# Mutational analysis of a minibinder against a Polynucleobacter PqqD family protein

The target was a PqqD family protein from Polynucleobacter.

Target sequence: MSNYYEINSPHVISESLGGETVIINLQTGTYHNLNGNSSRVWQALTRPVDLDTLVDAVRCAPPVQERPDLQRALAFFLESLLAQELVRIAIKPEQVESLDVIDLSSLELICESYTDMQDLLGLDPIHEVDPQAGWPNKIQTPPA

Starting binder sequence: SSEEEFKKIAETYFKGIMEVLHQLYSFMKSNGFDSEKTIARFEKLKKKYGNQFLRDAKKKSEKVFKKLLKKLQKDVKKMMKDLLNQ

In silico complex, binder last:
Amino acid sequence: MSNYYEINSPHVISESLGGETVIINLQTGTYHNLNGNSSRVWQALTRPVDLDTLVDAVRCAPPVQERPDLQRALAFFLESLLAQELVRIAIKPEQVESLDVIDLSSLELICESYTDMQDLLGLDPIHEVDPQAGWPNKIQTPPA
Amino acid sequence: SSEEEFKKIAETYFKGIMEVLHQLYSFMKSNGFDSEKTIARFEKLKKKYGNQFLRDAKKKSEKVFKKLLKKLQKDVKKMMKDLLNQ
């Protein structure tokens, strides 16, 4: 019995940007960014897919990846997405469909994840988001 | 139901935000604005507005999303102007 995975809609929303994917998990209150390779795998999860179907669909650029290494990388990535509630275990579909080819440049499958707490520590989003309030970056040219 | 309706609203505005960021990305690509500093500024905007969208989503108010989208449009316009004047 293999697990089927799918994007955790409607709690999770995502959009492509520059070959990457930005993800918001409204249930856990988290923000995520997928690199290009991860983004391509993510697009296959819009419907229930099992690991073997993903492995069969992947075409990786050189150096050649052995099937067990590919399977381990994809399994680890899927388990990471599951742990973050970005995907869920789905009911096996009545008809299993093959996937379009998933071209990967490598097995580097990266998901960067952030919470509100990181905004407080690393950025001042109110300061940067409010250009109408005499935005300090515009006003902070006093040396000239 | 009402939570499901709000999530649809949130998705709509998130798509709008990402479309504006895509316009900036496309502008950068077609004009060759690809310095490390420029890419870092773009990534900072992406992260800033993704995180602010998350905070605003907790408020469950469409009005807050409209305001966020307008702020992003102004920031993107400013960055485009800055890049053209470099």

All structures and binding outcomes described here were computed, and none was measured.

## K15I

Each mutant was compared with the template, the best design so far, which was initially the starting sequence. K15I replaced a lysine in binder helix 1 that lay against target E15. Predicted affinity fell sharply, and the template was kept. No reliable pose emerged, although losing a positive charge beside an acidic residue may have contributed.

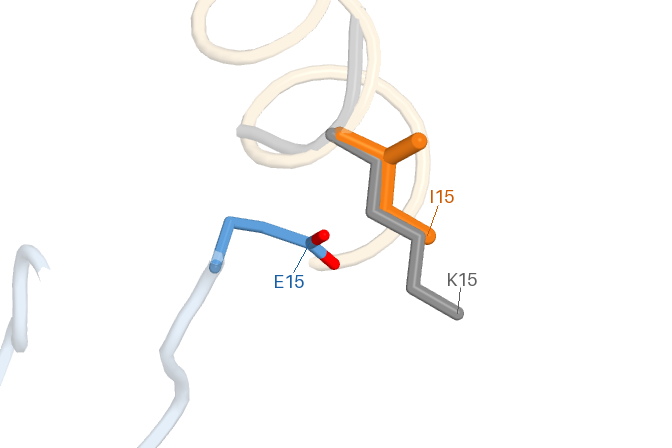
K15I overlaid on the template pose, with the old side chain in gray, the new one in orange and target E15 in blue. Here and below, any dashes link polar atoms that lie close in one sampled model; the discussion ignores those that don't recur across predictions.

## G50L

G50, in binder helix 2, only grazed target I24 and Y31. When leucine was introduced, modelled binding improved greatly, and this mutant became the template. L50 packed against target V22 and Y31, and binder L54 also reached Y31, while binder L21 and K46 lost their packing on target L17 as the pose shifted. Leucine probably filled a hydrophobic gap and may also have steadied the helix.

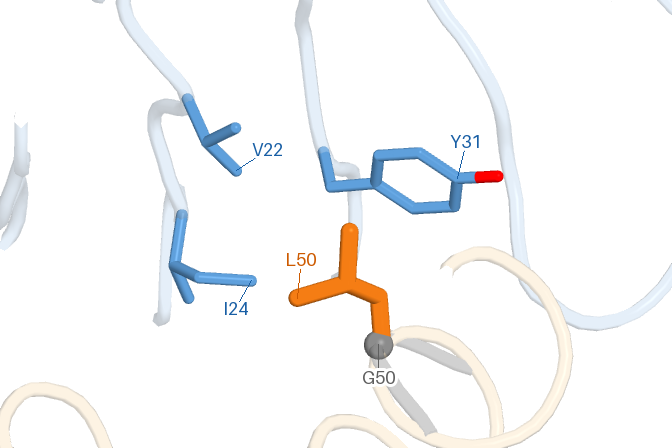
G50L with target V22, I24 and Y31, the old binder overlaid on the new pose.

## F14M

F14, in binder helix 1, rested on target strand residues I13, S14, E15, V22 and I24. In the F14M mutant, predicted recognition of the target was much poorer. The binder shifted, and methionine retained only I13 and I24, suggesting that a flexible chain could not cover the surface spanned by the ring.

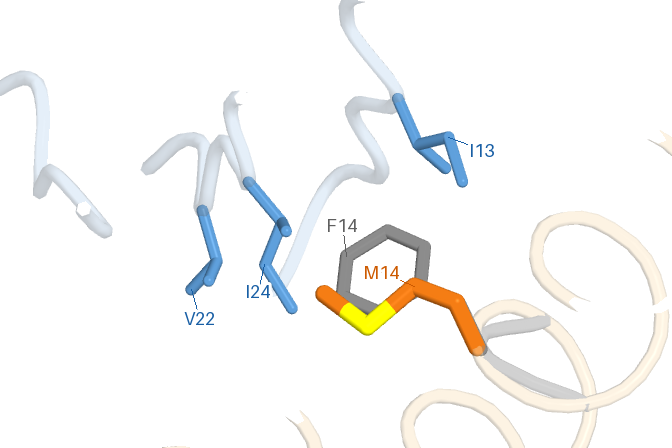
F14M with target I13, V22 and I24, the old binder overlaid on the new pose.

## M18L

M18, one turn further along helix 1, contacted target E15, L17 and V22. Introducing leucine greatly decreased computed affinity. L18 touched the same residues in a shifted pose, so the contacts did not explain the loss, though a branched side chain may have fitted less well.

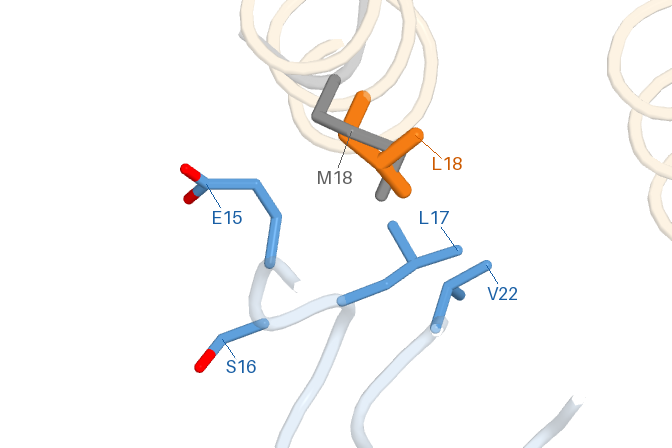
M18L beside target E15, S16, L17 and V22.

## F14R

F14R put arginine in place of the binder ring that covered target I13 to E15, V22 and I24. The predicted effect was highly unfavorable for binding. The mutant could not be placed with confidence, plausibly because a charged group was ill suited to this largely nonpolar patch.

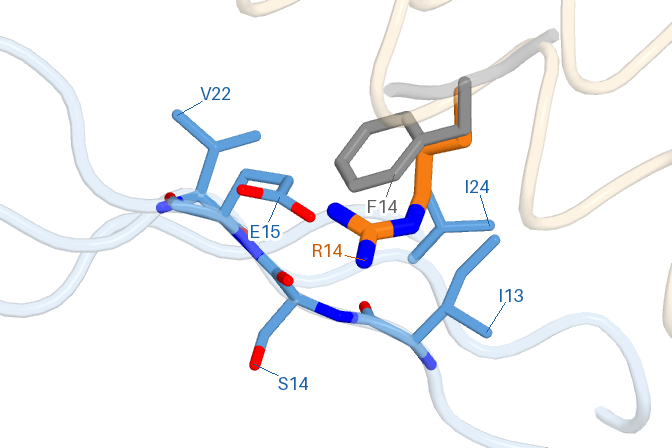
F14R overlaid on the template pose, with target I13, S14, E15, V22 and I24.

## M18R+E36D+L54I

Binder M18 lay on target E15, L17 and V22. In helix 2, E36 had no stable partner, and L54 contacted target I24, G29, T30 and Y31. With all three mutated, predicted affinity dropped far below that of the template. No dependable pose was obtained, and the loss could not be assigned to one mutation, although the two interface positions were the likelier causes.

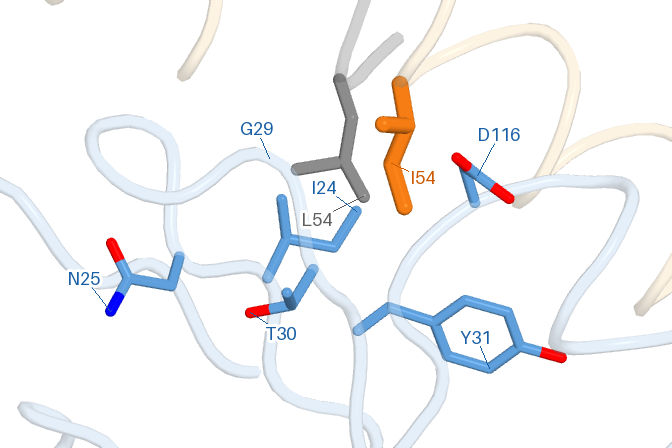
The L54I mutation with target I24, N25, G29, T30, Y31 and D116.

## A10F

A10, in binder helix 1, made only glancing contact with target I13 and L26. When phenylalanine was introduced, modelled binding weakened severely. F10 packed against target I13, I24 and L26, but the binder moved and its L54 lost target G29. The added bulk may have disturbed the fit elsewhere.

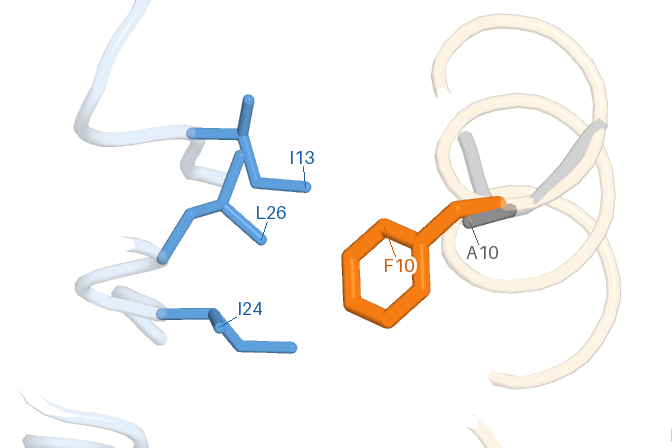
A10F with target I13, I24 and L26, the old binder overlaid on the new pose.

## F14Y

F14Y added a hydroxyl to the binder ring lying over target I13 to E15, V22 and I24. Predicted recognition remained about the same, and the mutation was not carried forward. Y14 kept most of the packing but engaged V22 through a backbone hydrogen bond instead. Preserving the six-membered aromatic ring probably explained the tolerance.

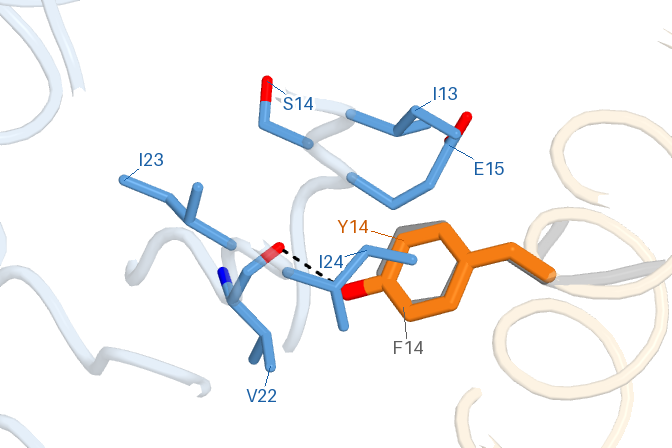
F14Y among target I13, S14, E15, V22, I23 and I24.

## F14L

F14L exchanged the same ring, with its contacts across the target strands, for a smaller aliphatic group. Introducing it sharply decreased predicted affinity. L14 kept target I13 to E15 and I24 but missed V22, while binder Y25 and F42 lost target G18 and L17, respectively. New contacts, including a salt bridge from binder K46 to target E20, evidently did not compensate. Hydrophobicity alone seemed insufficient at position 14.

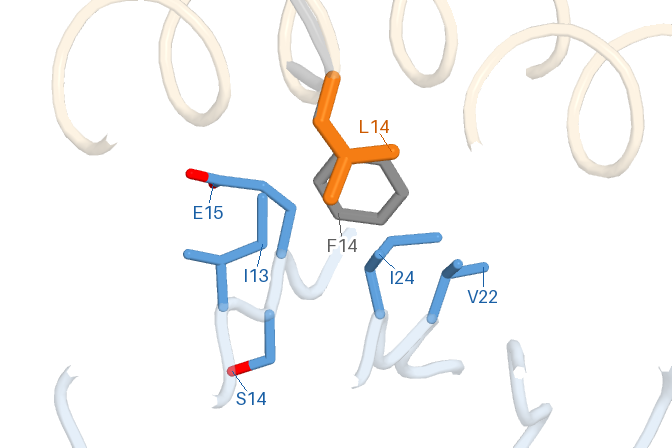
F14L with target I13 to E15, V22 and I24, the old binder overlaid on the new pose.

## F14Y+H22M+L54I

This mutant altered binder F14 on the target strands, H22 against target L17, and L54 against target I24 and G29 to Y31. The computed effect on binding was strongly unfavorable, and the pose was uncertain. Because F14Y alone had been neutral, the loss probably arose from H22M, L54I or the combination.

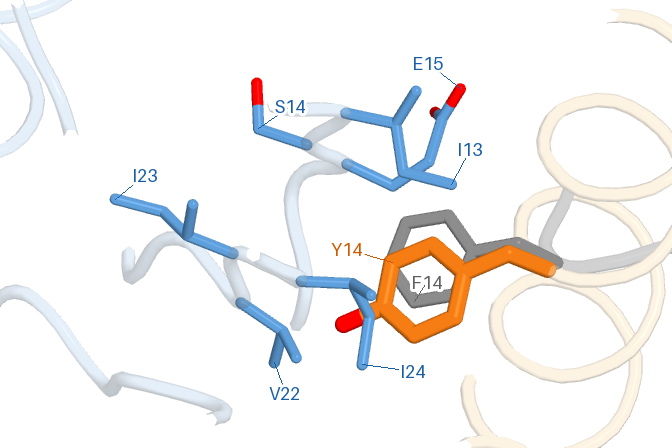
The F14Y mutation overlaid on the template pose, with target I13 to E15 and V22 to I24.

## E36S+F42H+K46R

In binder helix 2, E36 had no lasting target contact, F42 rested on target L17, and K46 brushed target L17 and N33. For the triple mutant, predicted affinity fell relative to the template. R46 hydrogen-bonded to N33, but neither S36 nor H42 held a contact. The lost hydrophobic packing on L17 may have outweighed the new bond, though no mutation was tested alone.

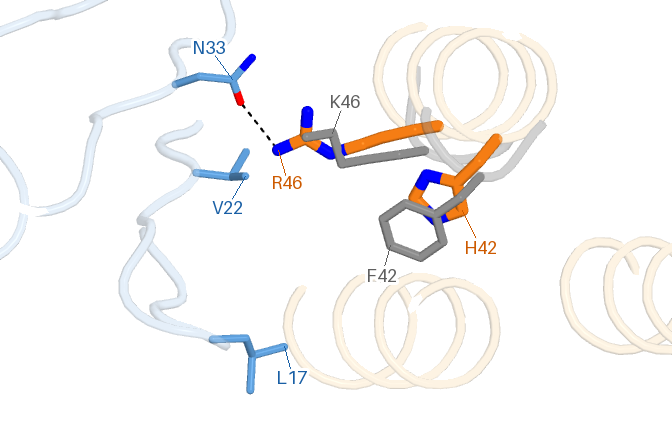
K46R and F42H near target L17, V22 and N33.

## K7Y+F14L+E36K

K7, in binder helix 1, touched target P10 and hydrogen-bonded to target H11, while binder F14 covered the strand patch and E36 had no steady partner. When the three mutations were introduced, modelled binding weakened. Y7 packed against target P10 and L26, L14 again missed target V22, and K36 made no stable contact. The loss was milder than with F14L alone, suggesting partial compensation by K7Y, E36K or both.

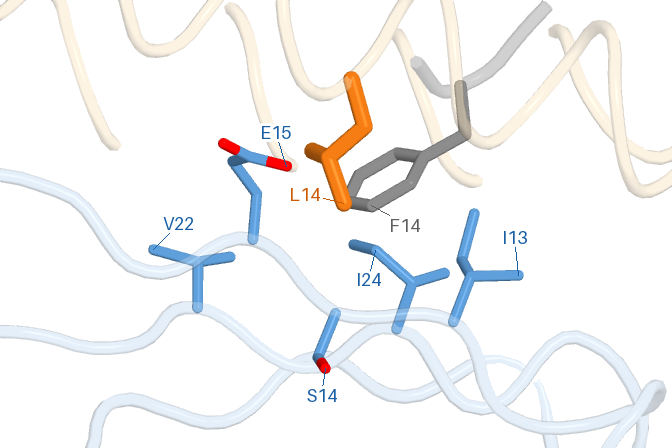
The F14L mutation against target I13, S14, E15, V22 and I24.

## F14H+L54K+R55N

Binder F14 and L54 covered adjoining target surfaces that shared I24, and R55 in helix 2 lay against target D116. In the triple mutant, predicted recognition was far poorer, and no trustworthy pose was found. Making two hydrophobic contact residues polar was a plausible cause, but the three effects could not be separated.

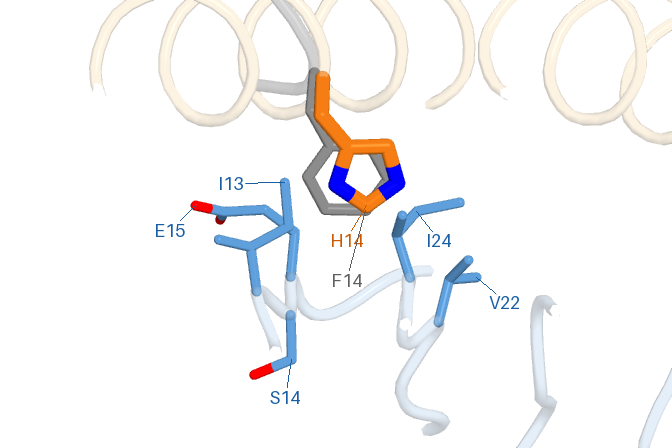
The F14H mutation overlaid on the template pose, with target I13 to E15, V22 and I24.

## F14V+I39V+A40L

Binder F14 spanned the strand patch, while in helix 2 I39 touched target W135 and A40 had no regular partner. Introducing these mutations greatly decreased computed affinity. V14 reached only target I13, V39 lost its contact, and L40 met target V129. The short valine at position 14 was a likely contributor, although it was not tested alone.

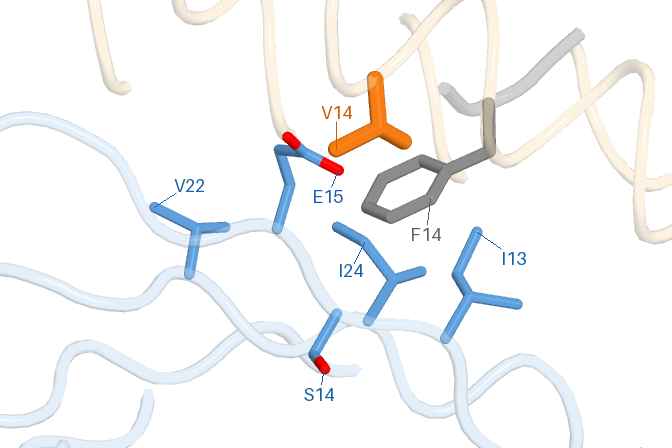
The F14V mutation with target I13, S14, E15, V22 and I24.

## F14H

F14H alone replaced the binder's phenyl ring over target I13 to E15, V22 and I24 with an imidazole. The predicted effect was very unfavorable for binding. H14 kept all these partners except V22, and binder K7 and A10 settled against target L26. A smaller, more polar ring apparently could not substitute for that of phenylalanine or tyrosine.

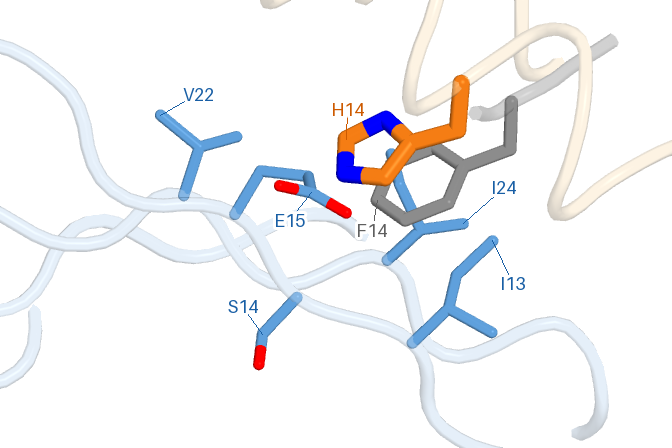
F14H beside target I13, S14, E15, V22 and I24.

## K7I+S35W+E36L

Binder K7 contacted target loop residues P10 and H11, whereas S35 and E36 in helix 2 had no persistent partners. For this mutant, predicted affinity rose, and it became the template. I7 gave up the hydrogen bond to H11 and packed against target P10 and L26, and binder Y25 gained target L17 in the shifted pose. W35 and L36 made no steady contacts. Nonpolar packing at position 7 was thus a plausible explanation, but indirect effects of the other mutations could not be excluded.

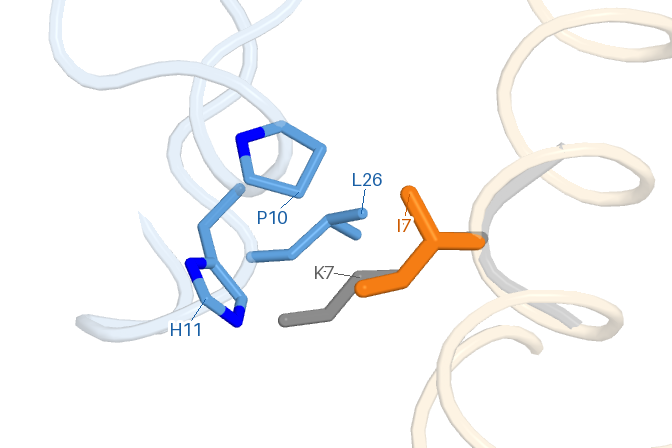
The K7I mutation with target P10, H11 and L26, the old binder overlaid on the new pose.

## The best design and the preferences of the target

The best design carried K7I+S35W+E36L+G50L and was predicted to bind far better than the starting binder.

Its sequence was: SSEEEFIKIAETYFKGIMEVLHQLYSFMKSNGFDWLKTIARFEKLKKKYLNQFLRDAKKKSEKVFKKLLKKLQKDVKKMMKDLLNQ

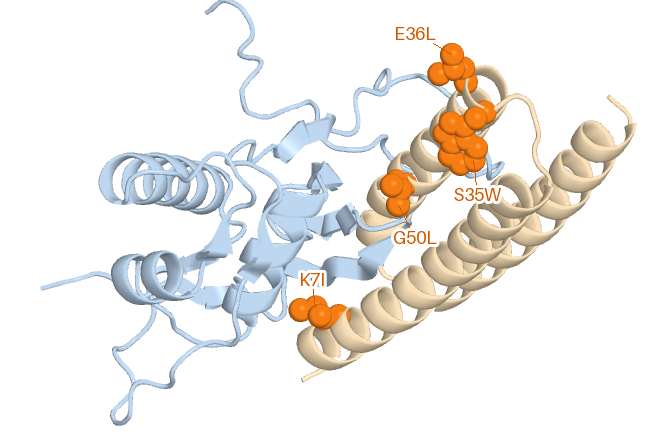
The whole final complex, with the target in pale blue, the binder in pale orange and the side chains of K7I+S35W+E36L+G50L as orange spheres.

The predictions favored a closely fitted hydrophobic face across the target strands. At its center, binder position 14 needed phenylalanine or tyrosine over target I13 to E15, V22 and I24. Leucine at binder position 50, against target V22 and Y31, gave the largest predicted gain. Methionine was preferred to leucine at position 18, lysine to isoleucine at position 15, and alanine to phenylalanine at position 10.

Less directly, the combined mutants supported a nonpolar binder residue at position 7 beside target P10 and L26, phenylalanine at 42 on target L17, and leucine at 54 on target I24 and G29 to Y31. The final model also showed salt bridges from binder R55 and K59 to target D116 and D124, respectively, and packing around target I126, although their contributions were not isolated.

The predictions disfavored smaller, aliphatic or charged replacements at binder position 14, a bulky ring at position 10, and combinations that made hydrophobic contact residues polar.